# A helical minibinder against a DUF1232 protein

A lone tyrosine sits on a helix of the binding site, among phenylalanines, aliphatic side chains and acidic residues. The target is the DUF1232 domain-containing protein from Gammaproteobacteria bacterium SG8_31, and the binder has 92 residues. All structures and binding outcomes here come from computation, and none has been measured.

Target sequence: MGMKFEFELDDDDLAYFRKIVESKGLARPDLKVDDVVRSTRDLLERARQTNTPKFVMSILEQLGPLADMVTDEEWQLPAADIDRVLGTLSYFADPEDLIPDDVPGLGFLDDAIMVEIACRNLRPELEAYKDFCIFRSEDAAKRNREGTAPHKVSRLEWLTAKRRELQERMHGRRGIFGRKRD

Starting binder: SEERRQRLETLFRMLRILIGAVNQARREFVARGGDPALAREARDLLRRGRALLDRLAAADVDDWTDDDERELFRLRDEAHDIFLRLVAVLEQ

Predicted starting complex, target first:
């Protein structure tokens, strides 16, 4: 049974790699979303077809949700956040490697380290998006059970539901008069 | 060149991270009763790797010799091999 690894990164290493990722994004101002997303998914497919350790593959798979949230029309990620995510993804889409890798079957370990670094910078956004996807899936399942027409769930709808859920917990925790329940 | 210096500094930092990953895998491998011979290989690598990285950290990248660069690449190949062998057991 495999155990989840976390790379041990110090702040100086994070800052160094963050600058490299940001510099690479700035150096490619004409990147198109579709090209970056396609390159990212191609990387994932190549890793799956190689004898890549499961630990490494699980880290690389985080590129999937990052690419999804940039293209997800219902999530409507703000433009500044799109630029940050695209800058991160463009690092992995570039065929140039920063370190030559002469060992077949583990060239993706270097990529996995870089994915972990990138995901730490984007963890709040990535976790929020994953929660949105769950919320959307639960809404779709409920509508299907009730025979209601499909509904495109927006980020605003998700945020409103999260605010309401938090407010209900705060009122119950403080012992303030409860609101009517549905 | 500037590209060479950036590649070497990137290699150094990624190797430090890889050395940490080898140690994490080794600890889990030992905890599961893994083969003591592989555990000793990992410990020997970690000792040599940490000594090299500590020595190079005390110097500027611009001052690293060709021998230092060769040792860094050799360390990477060894760490890569040992990490793969540890993880192969841990994932079975």
């Amino acid at each position: 049974m495999g155990m989840k690894f976390e790379f041990e990164l110090d702040d100086d290493d994070l800052a160094y790699f963050r600058k490299i990722v940001e510099s690479k994004g700035l150096a490619r101002p004409d990147l198109k979303v579709d090209d970056v997303v396609r390159s990212t998914r191609d990387l994932l497919e190549r890793a799956r077809q190689t004898n890549t350790p499961k630990f490494v593959m699980s880290i690389l798979e985080q590129l999937g949700p990052l690419a999804d949230m940039v293209t997800d029309e219902e999530w409507q990620l703000p433009a500044a956040d799109i630029d940050r995510v695209l800058g991160t993804l463009s690092y992995f889409a570039d065929p140039e490697d920063l370190i030559p890798d002469d060992v077949p079957g583990l060239g993706f370990l270097d990529d996995a380290i870089m994915v972990e670094i990138a995901c730490r910078n984007l963890r709040p956004e990535l976790e929020a998006y994953k929660d949105f996807c769950i919320f959307r899936s639960e809404d779709a399942a409920k509508r299907n059970r009730e025979g209601t027409a499909p509904h495109k769930v927006s980020r605003l709808e998700w945020l409103t539901a999260k605010r309401r859920e938090l407010q209900e917990r705060m009122h119950g925790r403080r012992g303030i008069f409860g609101r009517k329940r549905d | 060149s500037e590209e060479r210096r950036q590649r070497l500094e990137t290699l150094f930092r990624m190797l430090r991270i890889l050395i940490g990953a080898v140690n994490q895998a080794r600890r889990e491998f030992v905890a599961r009763g893994g083969d003591p011979a592989l555990a000793r290989e990992a410990r020997d690598l970690l000792r040599r790797g940490r000594a090299l990285l500590d020595r190079l950290a005390a110097a500027d990248v611009d001052d690293w010799t060709d021998d230092d660069e060769r040792e860094l690449f050799r360390l990477r190949d060894e760490a890569h091999d040992i990490f793969l062998r540890l993880v192969a057991v841990l994932e079975q």

The binder's helix 1 runs past that tyrosine, target Y16, toward the target's N-terminal loop. Helix 3 meets the loops around target P53 and L106. Changes always refer to the binder, and each variant is compared with the incumbent, the best design so far.

## The target's N-terminal loop

Q24N in helix 1 and L90I in helix 3 leave the prediction essentially level. The shorter N24 still rests on target F5 but trades a hydrogen bond to the E6 backbone for one to E8. I90 leans on target M3, where leucine only grazed M1. The starting design remains the incumbent.

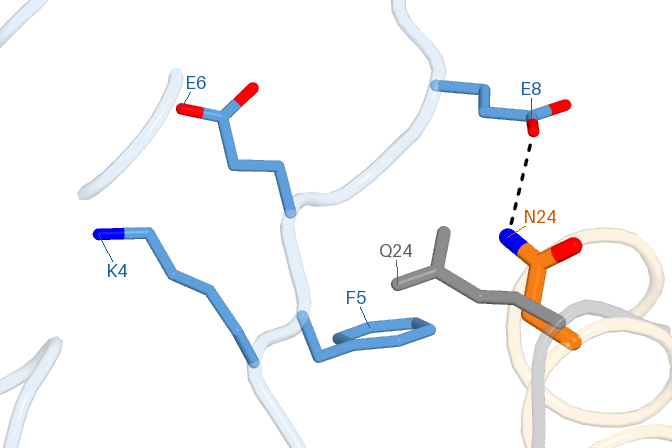
Q24N beside target F5, E6 and E8, with the old side chain gray, the new one orange and target residues blue. Throughout, dashed lines are the polar contacts of just the one model drawn; the description keeps to bonds found in a majority of the models.

A21I in helix 1, with F73R and D77A in helix 3, comes out ahead in the prediction. Alanine reached only target F7, while isoleucine also meets F5, E6 and F55, plausibly filling space among the rings. Positions 73 and 77 had no stable partners; now R73 hydrogen-bonds to the target's P100 backbone and A77 touches V103. Credit cannot be divided, and all three changes carry forward.

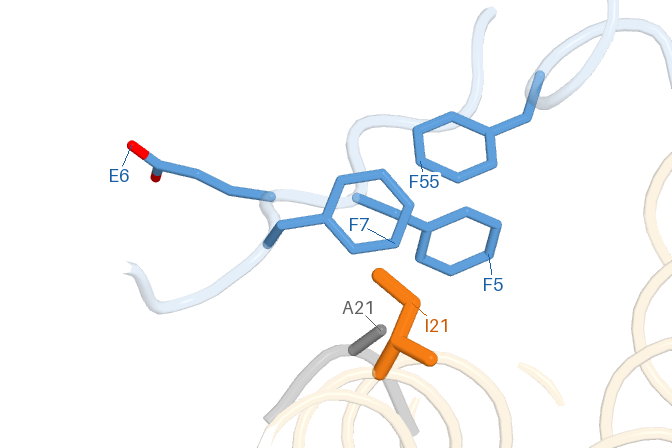
A21I with target F5, E6, F7 and F55.

## The aromatic patches and their acidic neighbors

R13I and G20K, both in helix 1, bring a large predicted loss. I13 gives up arginine's salt bridges to target D12 and D13 and its contact with F17, keeping Y16. K20 pairs with target D10 and D13, where glycine hardly engaged, but binder T10 loses its packing and backbone hydrogen bond with Y16. New salt bridges need not mean a better fit.

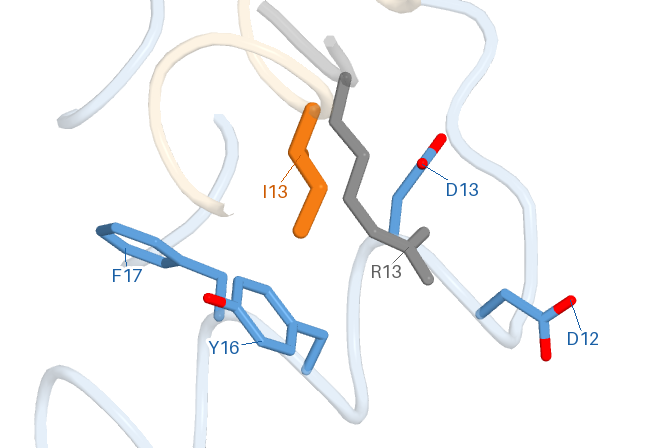
R13I with target D12, D13, Y16 and F17.

The combination of I21M, R76W and L90E is expected to hurt badly. M21 keeps target F7 and F55 but lets go of F5 and E6. In helix 3, W76 retains contact with target I99 and adds V103, yet cannot replace arginine's salt bridges to D101 and D110. That may outweigh E90's new hydrogen bond to the target's M3 backbone.

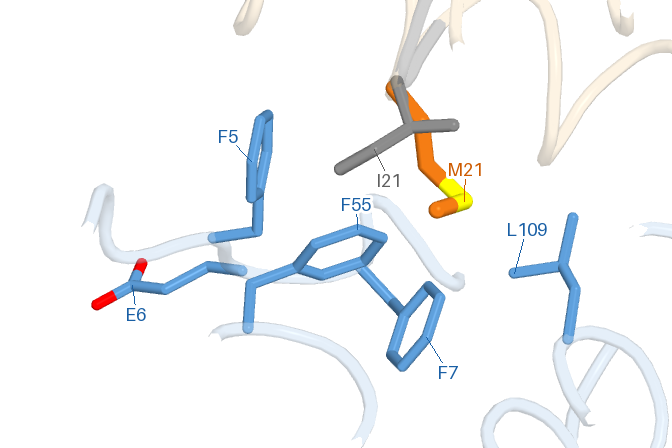
I21M with target F5, E6, F7, F55 and L109.

With R13E and L84K, the design falls far behind in the prediction. E13 still lies against target Y16 and F17, but puts an acid where arginine paired with D12 and D13. In helix 3, K84 abandons leucine's contact with target P53. Charge repulsion and lost nonpolar packing are both plausible causes.

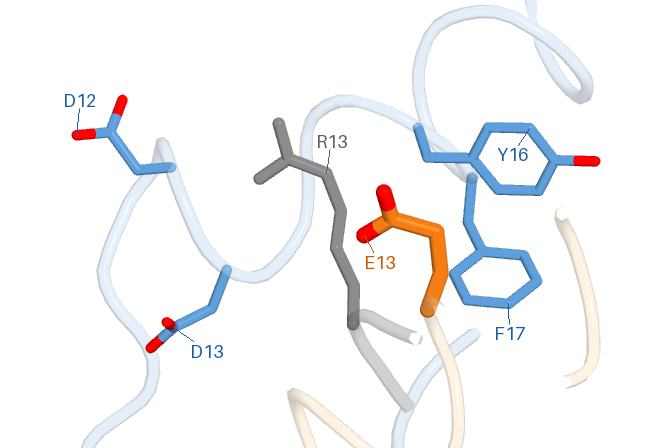
R13E with target D12, D13, Y16 and F17.

M14F in helix 1 and Q92R at the binder's tip make no clear predicted difference. F14 keeps methionine's partners, target F17, I99, D110 and I113, and extends to L98 and M114. Neither residue at position 92 engages the target steadily. The ring evidently fits, but the incumbent stays.

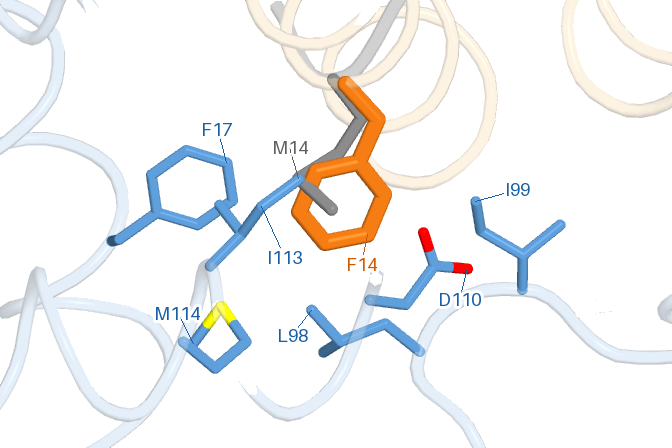
M14F with target F17, L98, I99, D110, I113 and M114.

R16E, A25N and E91M are predicted to destabilize the complex strongly. E16 turns a salt bridge with target D13 into a meeting of like charges, and N25 moves from target F5 to M3 and the K4 backbone. Near the end of helix 3, M91 touches target P53 and V56 but loses glutamate's hydrogen bonds to the K54 and F55 backbone. The binder also shifts position, which makes blame harder to assign.

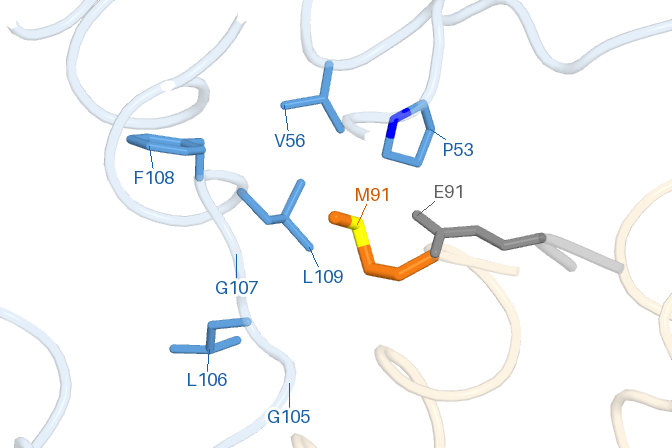
E91M near target P53, V56 and L106, with the old binder laid onto the new pose.

Together, R13I and M14F yield a predicted gain. I13 sheds the salt bridges but holds both target Y16 and F17, while F14 adds M114 to methionine's contacts. Binder E9 now hydrogen-bonds to Y16 in place of T10, which settles against target F17. Neither change won with its earlier partner, so these nonpolar neighbors may work as a pair, and G20K may explain the earlier loss. Both enter the incumbent.

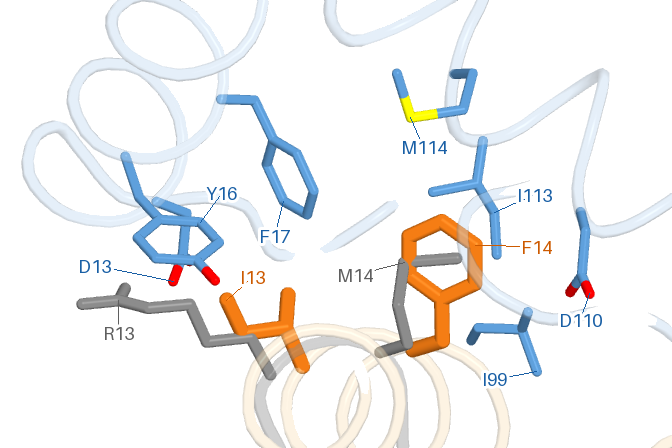
M14F and R13I with target D13, Y16, F17, I99, D110, I113 and M114.

T10I and H80N are computed to be roughly neutral. I10 adds target Y16 and I20 to threonine's contacts with F17, L98 and I99. In helix 3, N80 lies against target L106 and L109 as histidine did. Lost contacts elsewhere, including binder L11 with target I99, may offset the extra packing. Neither change is kept.

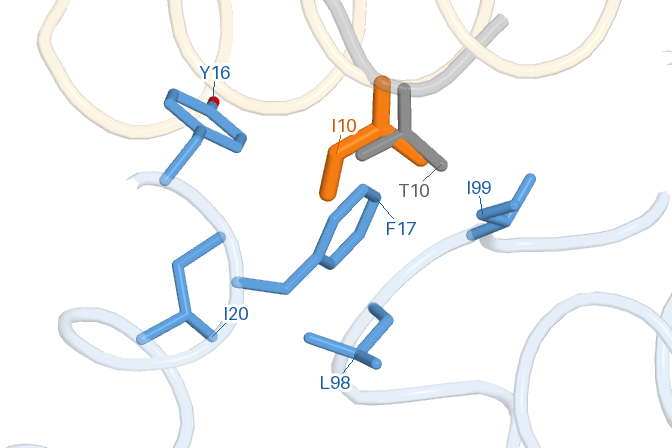
T10I with target Y16, F17, I20, L98 and I99.

## The middle of helix 1

I13T, F14L and R16M come out far behind in the prediction. T13 keeps target Y16 and F17, but L14 retains only F17, losing I99, D110, I113 and M114. M16 touches target D13 without arginine's salt bridge or its hydrogen bond to the E8 backbone. The variant seems to weaken both the nonpolar center and its charged edge.

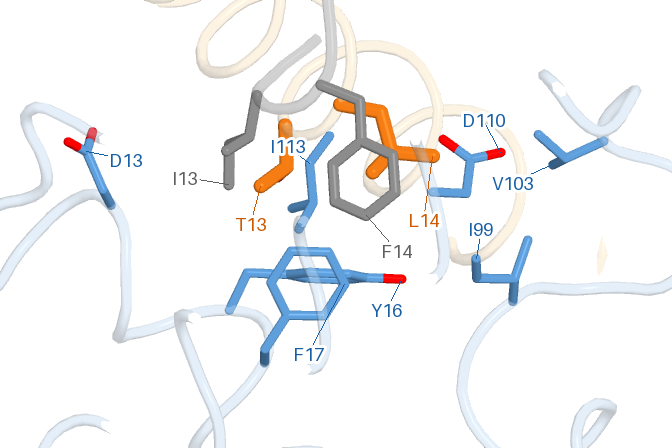
F14L and I13T with target D13, Y16, F17, I99, D110 and I113.

The set R7I, I17F and L84Y is computed to be unfavorable. I7 meets target P100, where arginine only brushed L98. Binder F17 adds target E8 and D13 to isoleucine's F7, L9 and I113, and Y84 supplements P53 with L109 and a hydrogen bond to the F108 backbone. These gains do not explain the result, though the larger rings may displace neighbors: binder R16 loses its bond to target E8.

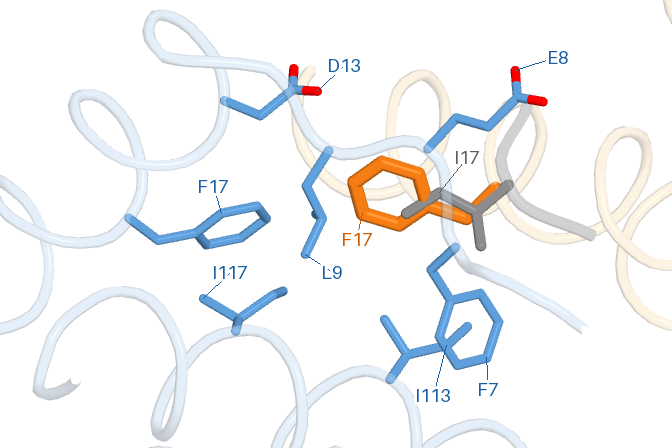
I17F with target F7, E8, L9, D13 and I113.

For I13V with R16L, the predicted loss is large. The smaller V13 keeps target F17 but no longer reaches Y16. L16 lays a hydrocarbon against target D13, replacing arginine's salt bridge and its bond to the E8 backbone. An acidic neighbor probably suits leucine poorly, though the two changes cannot be separated.

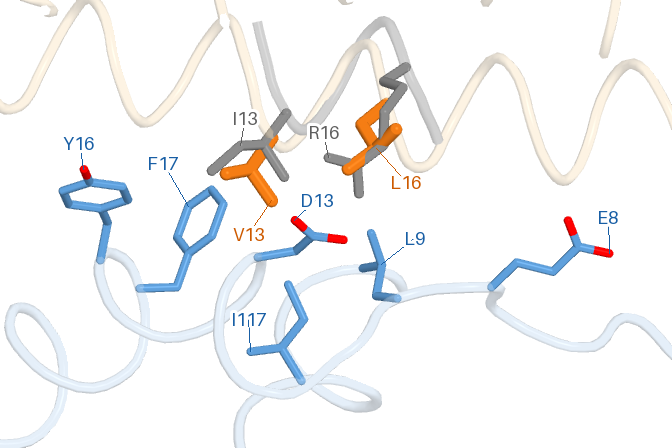
I13V and R16L with target E8, L9, D13, Y16 and F17.

F14N, I21F and E28P are expected to hurt. Small, polar N14 only skims target L106 and I113, giving up the ring's broad packing, which is a likely cost. F21 touches target F5, F7 and F55, whereas the incumbent's isoleucine now sits against F7 and L109. P28 keeps glutamate's contact with target M3, though proline tends to disturb helices.

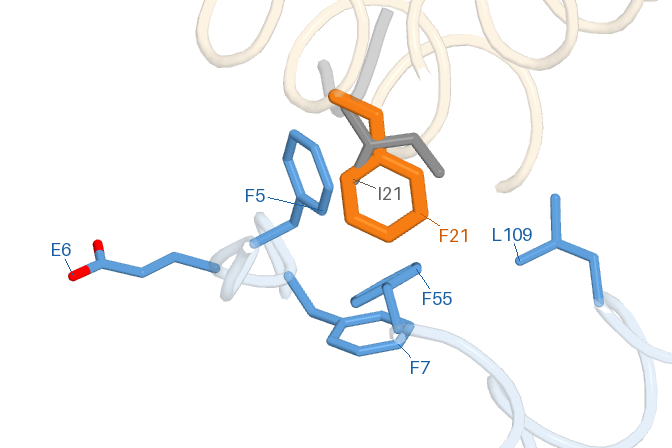
I21F with target F5, E6, F7, F55 and L109.

A steep predicted loss follows E9V, I13E and I17Y. V9 stays against target Y16 but cannot hydrogen-bond to it. E13 loses Y16, keeps target F17, and again places an acid near the target's aspartates. Y17 has the same partners as isoleucine, target F7, L9 and I113, so its added bulk and hydroxyl show no evident return.

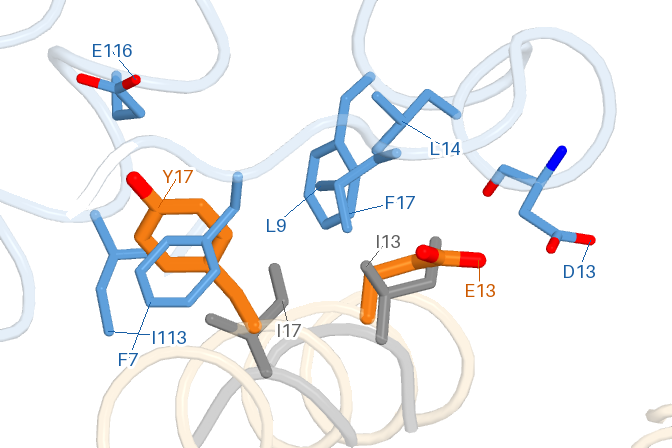
I17Y and I13E with target F7, L9, D13, F17 and I113.

F14L with Q24H is predicted to destabilize the complex considerably. Of phenylalanine's partners, L14 keeps only target I99. H24 stays on target F5 but drops the hydrogen bond to the E6 backbone. Leucine has now made sparse contact in both variants that carry it, suggesting that it lacks the reach of methionine or phenylalanine.

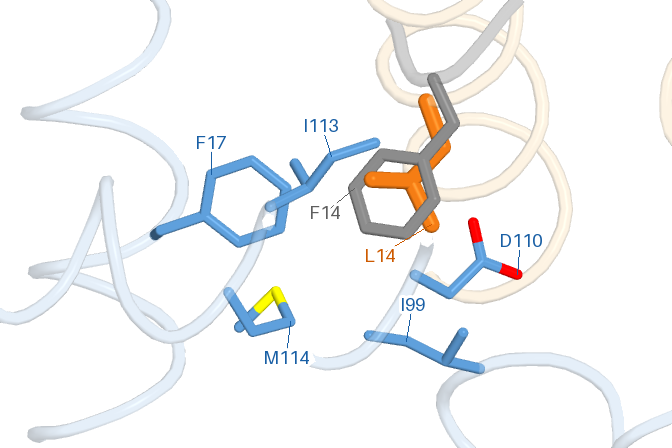
F14L with target F17, I99, D110, I113 and M114.

## The acidic loop and the surface around target L109

A25E, R76I and F83M are computed to be highly unfavorable. E25 leaves alanine's spot on target F5 and scarcely reaches M3. I76 loses the salt bridges to target D101 and D110 and the packing on I99, only grazing L106. In helix 3, M83 keeps target F55 and L109 but not F5. As with tryptophan, removing the charge at position 76 is a plausible contributor.

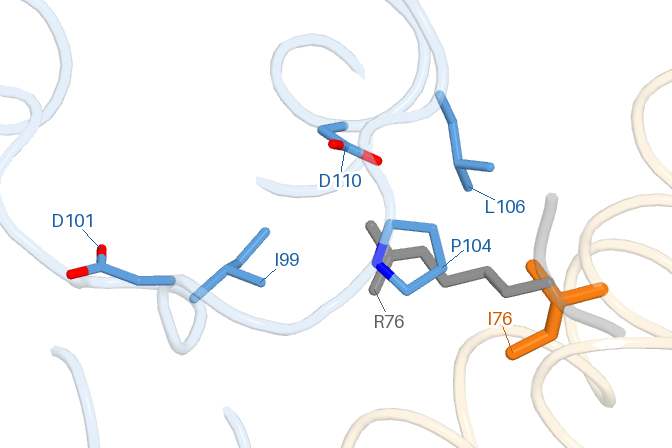
R76I with target I99, D101, P104, L106 and D110.

R16W, L18E and F83Y finish far behind in the prediction. The complex cannot be modelled reliably, so the new contacts are unknown. In the incumbent, R16 binds target D13 and the E8 backbone, L18 rests on L109, and F83 meets F5, F55 and L109. Removing a salt bridge while putting polar groups against nonpolar surface could account for the loss.

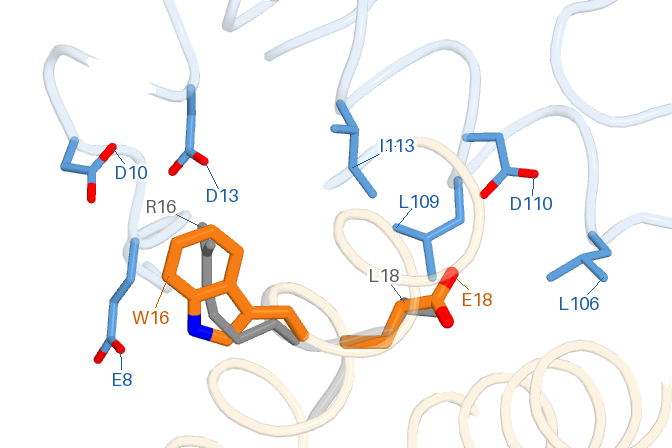
R16W and L18E near target E8, D13 and L109, with the variant laid onto the earlier design's pose.

## The whole interface

The best design carries R13I, M14F, A21I, F73R and D77A. It comes out far ahead of the start in the prediction, with a confidently modelled interface.

Final binder: SEERRQRLETLFIFLRILIGIVNQARREFVARGGDPALAREARDLLRRGRALLDRLAAADVDDWTDDDERELRRLRAEAHDIFLRLVAVLEQ

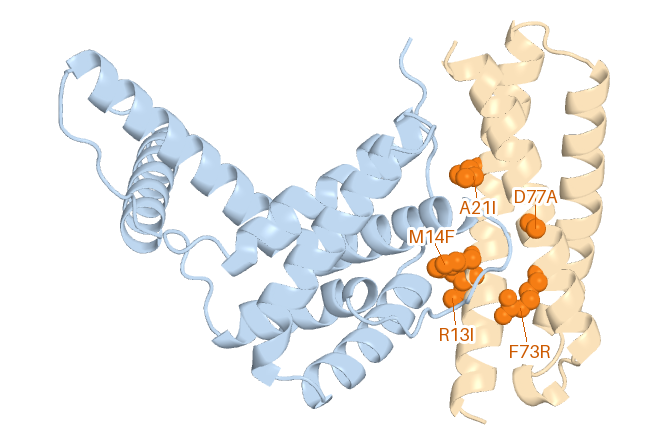
The final complex, with the target pale blue, the binder pale orange and side chains that differ from the start as orange spheres.

The predictions favor a nonpolar stripe along helix 1: isoleucine at 13 against target Y16 and F17, paired with phenylalanine at 14 reaching F17, I99, I113 and M114. Aliphatic side chains at 17, 18 and 21 continue it across target F7, L9 and L109. On helix 3, F83, L84 and V87 cover target F5, P53 and F55.

Around that stripe, the predictions favor arginine at 16 for target D13 and at 76 for D101 and D110. Binder Q24, R73 and E91 supply hydrogen bonds to exposed target backbone, and E9 bonds to Y16.

They disfavor acids at 13 or 16, leucine or asparagine at 14, aromatic rings at 17, and charges at 18 or 84. These preferences are inferred from changes made in groups, so each may depend on its neighbors.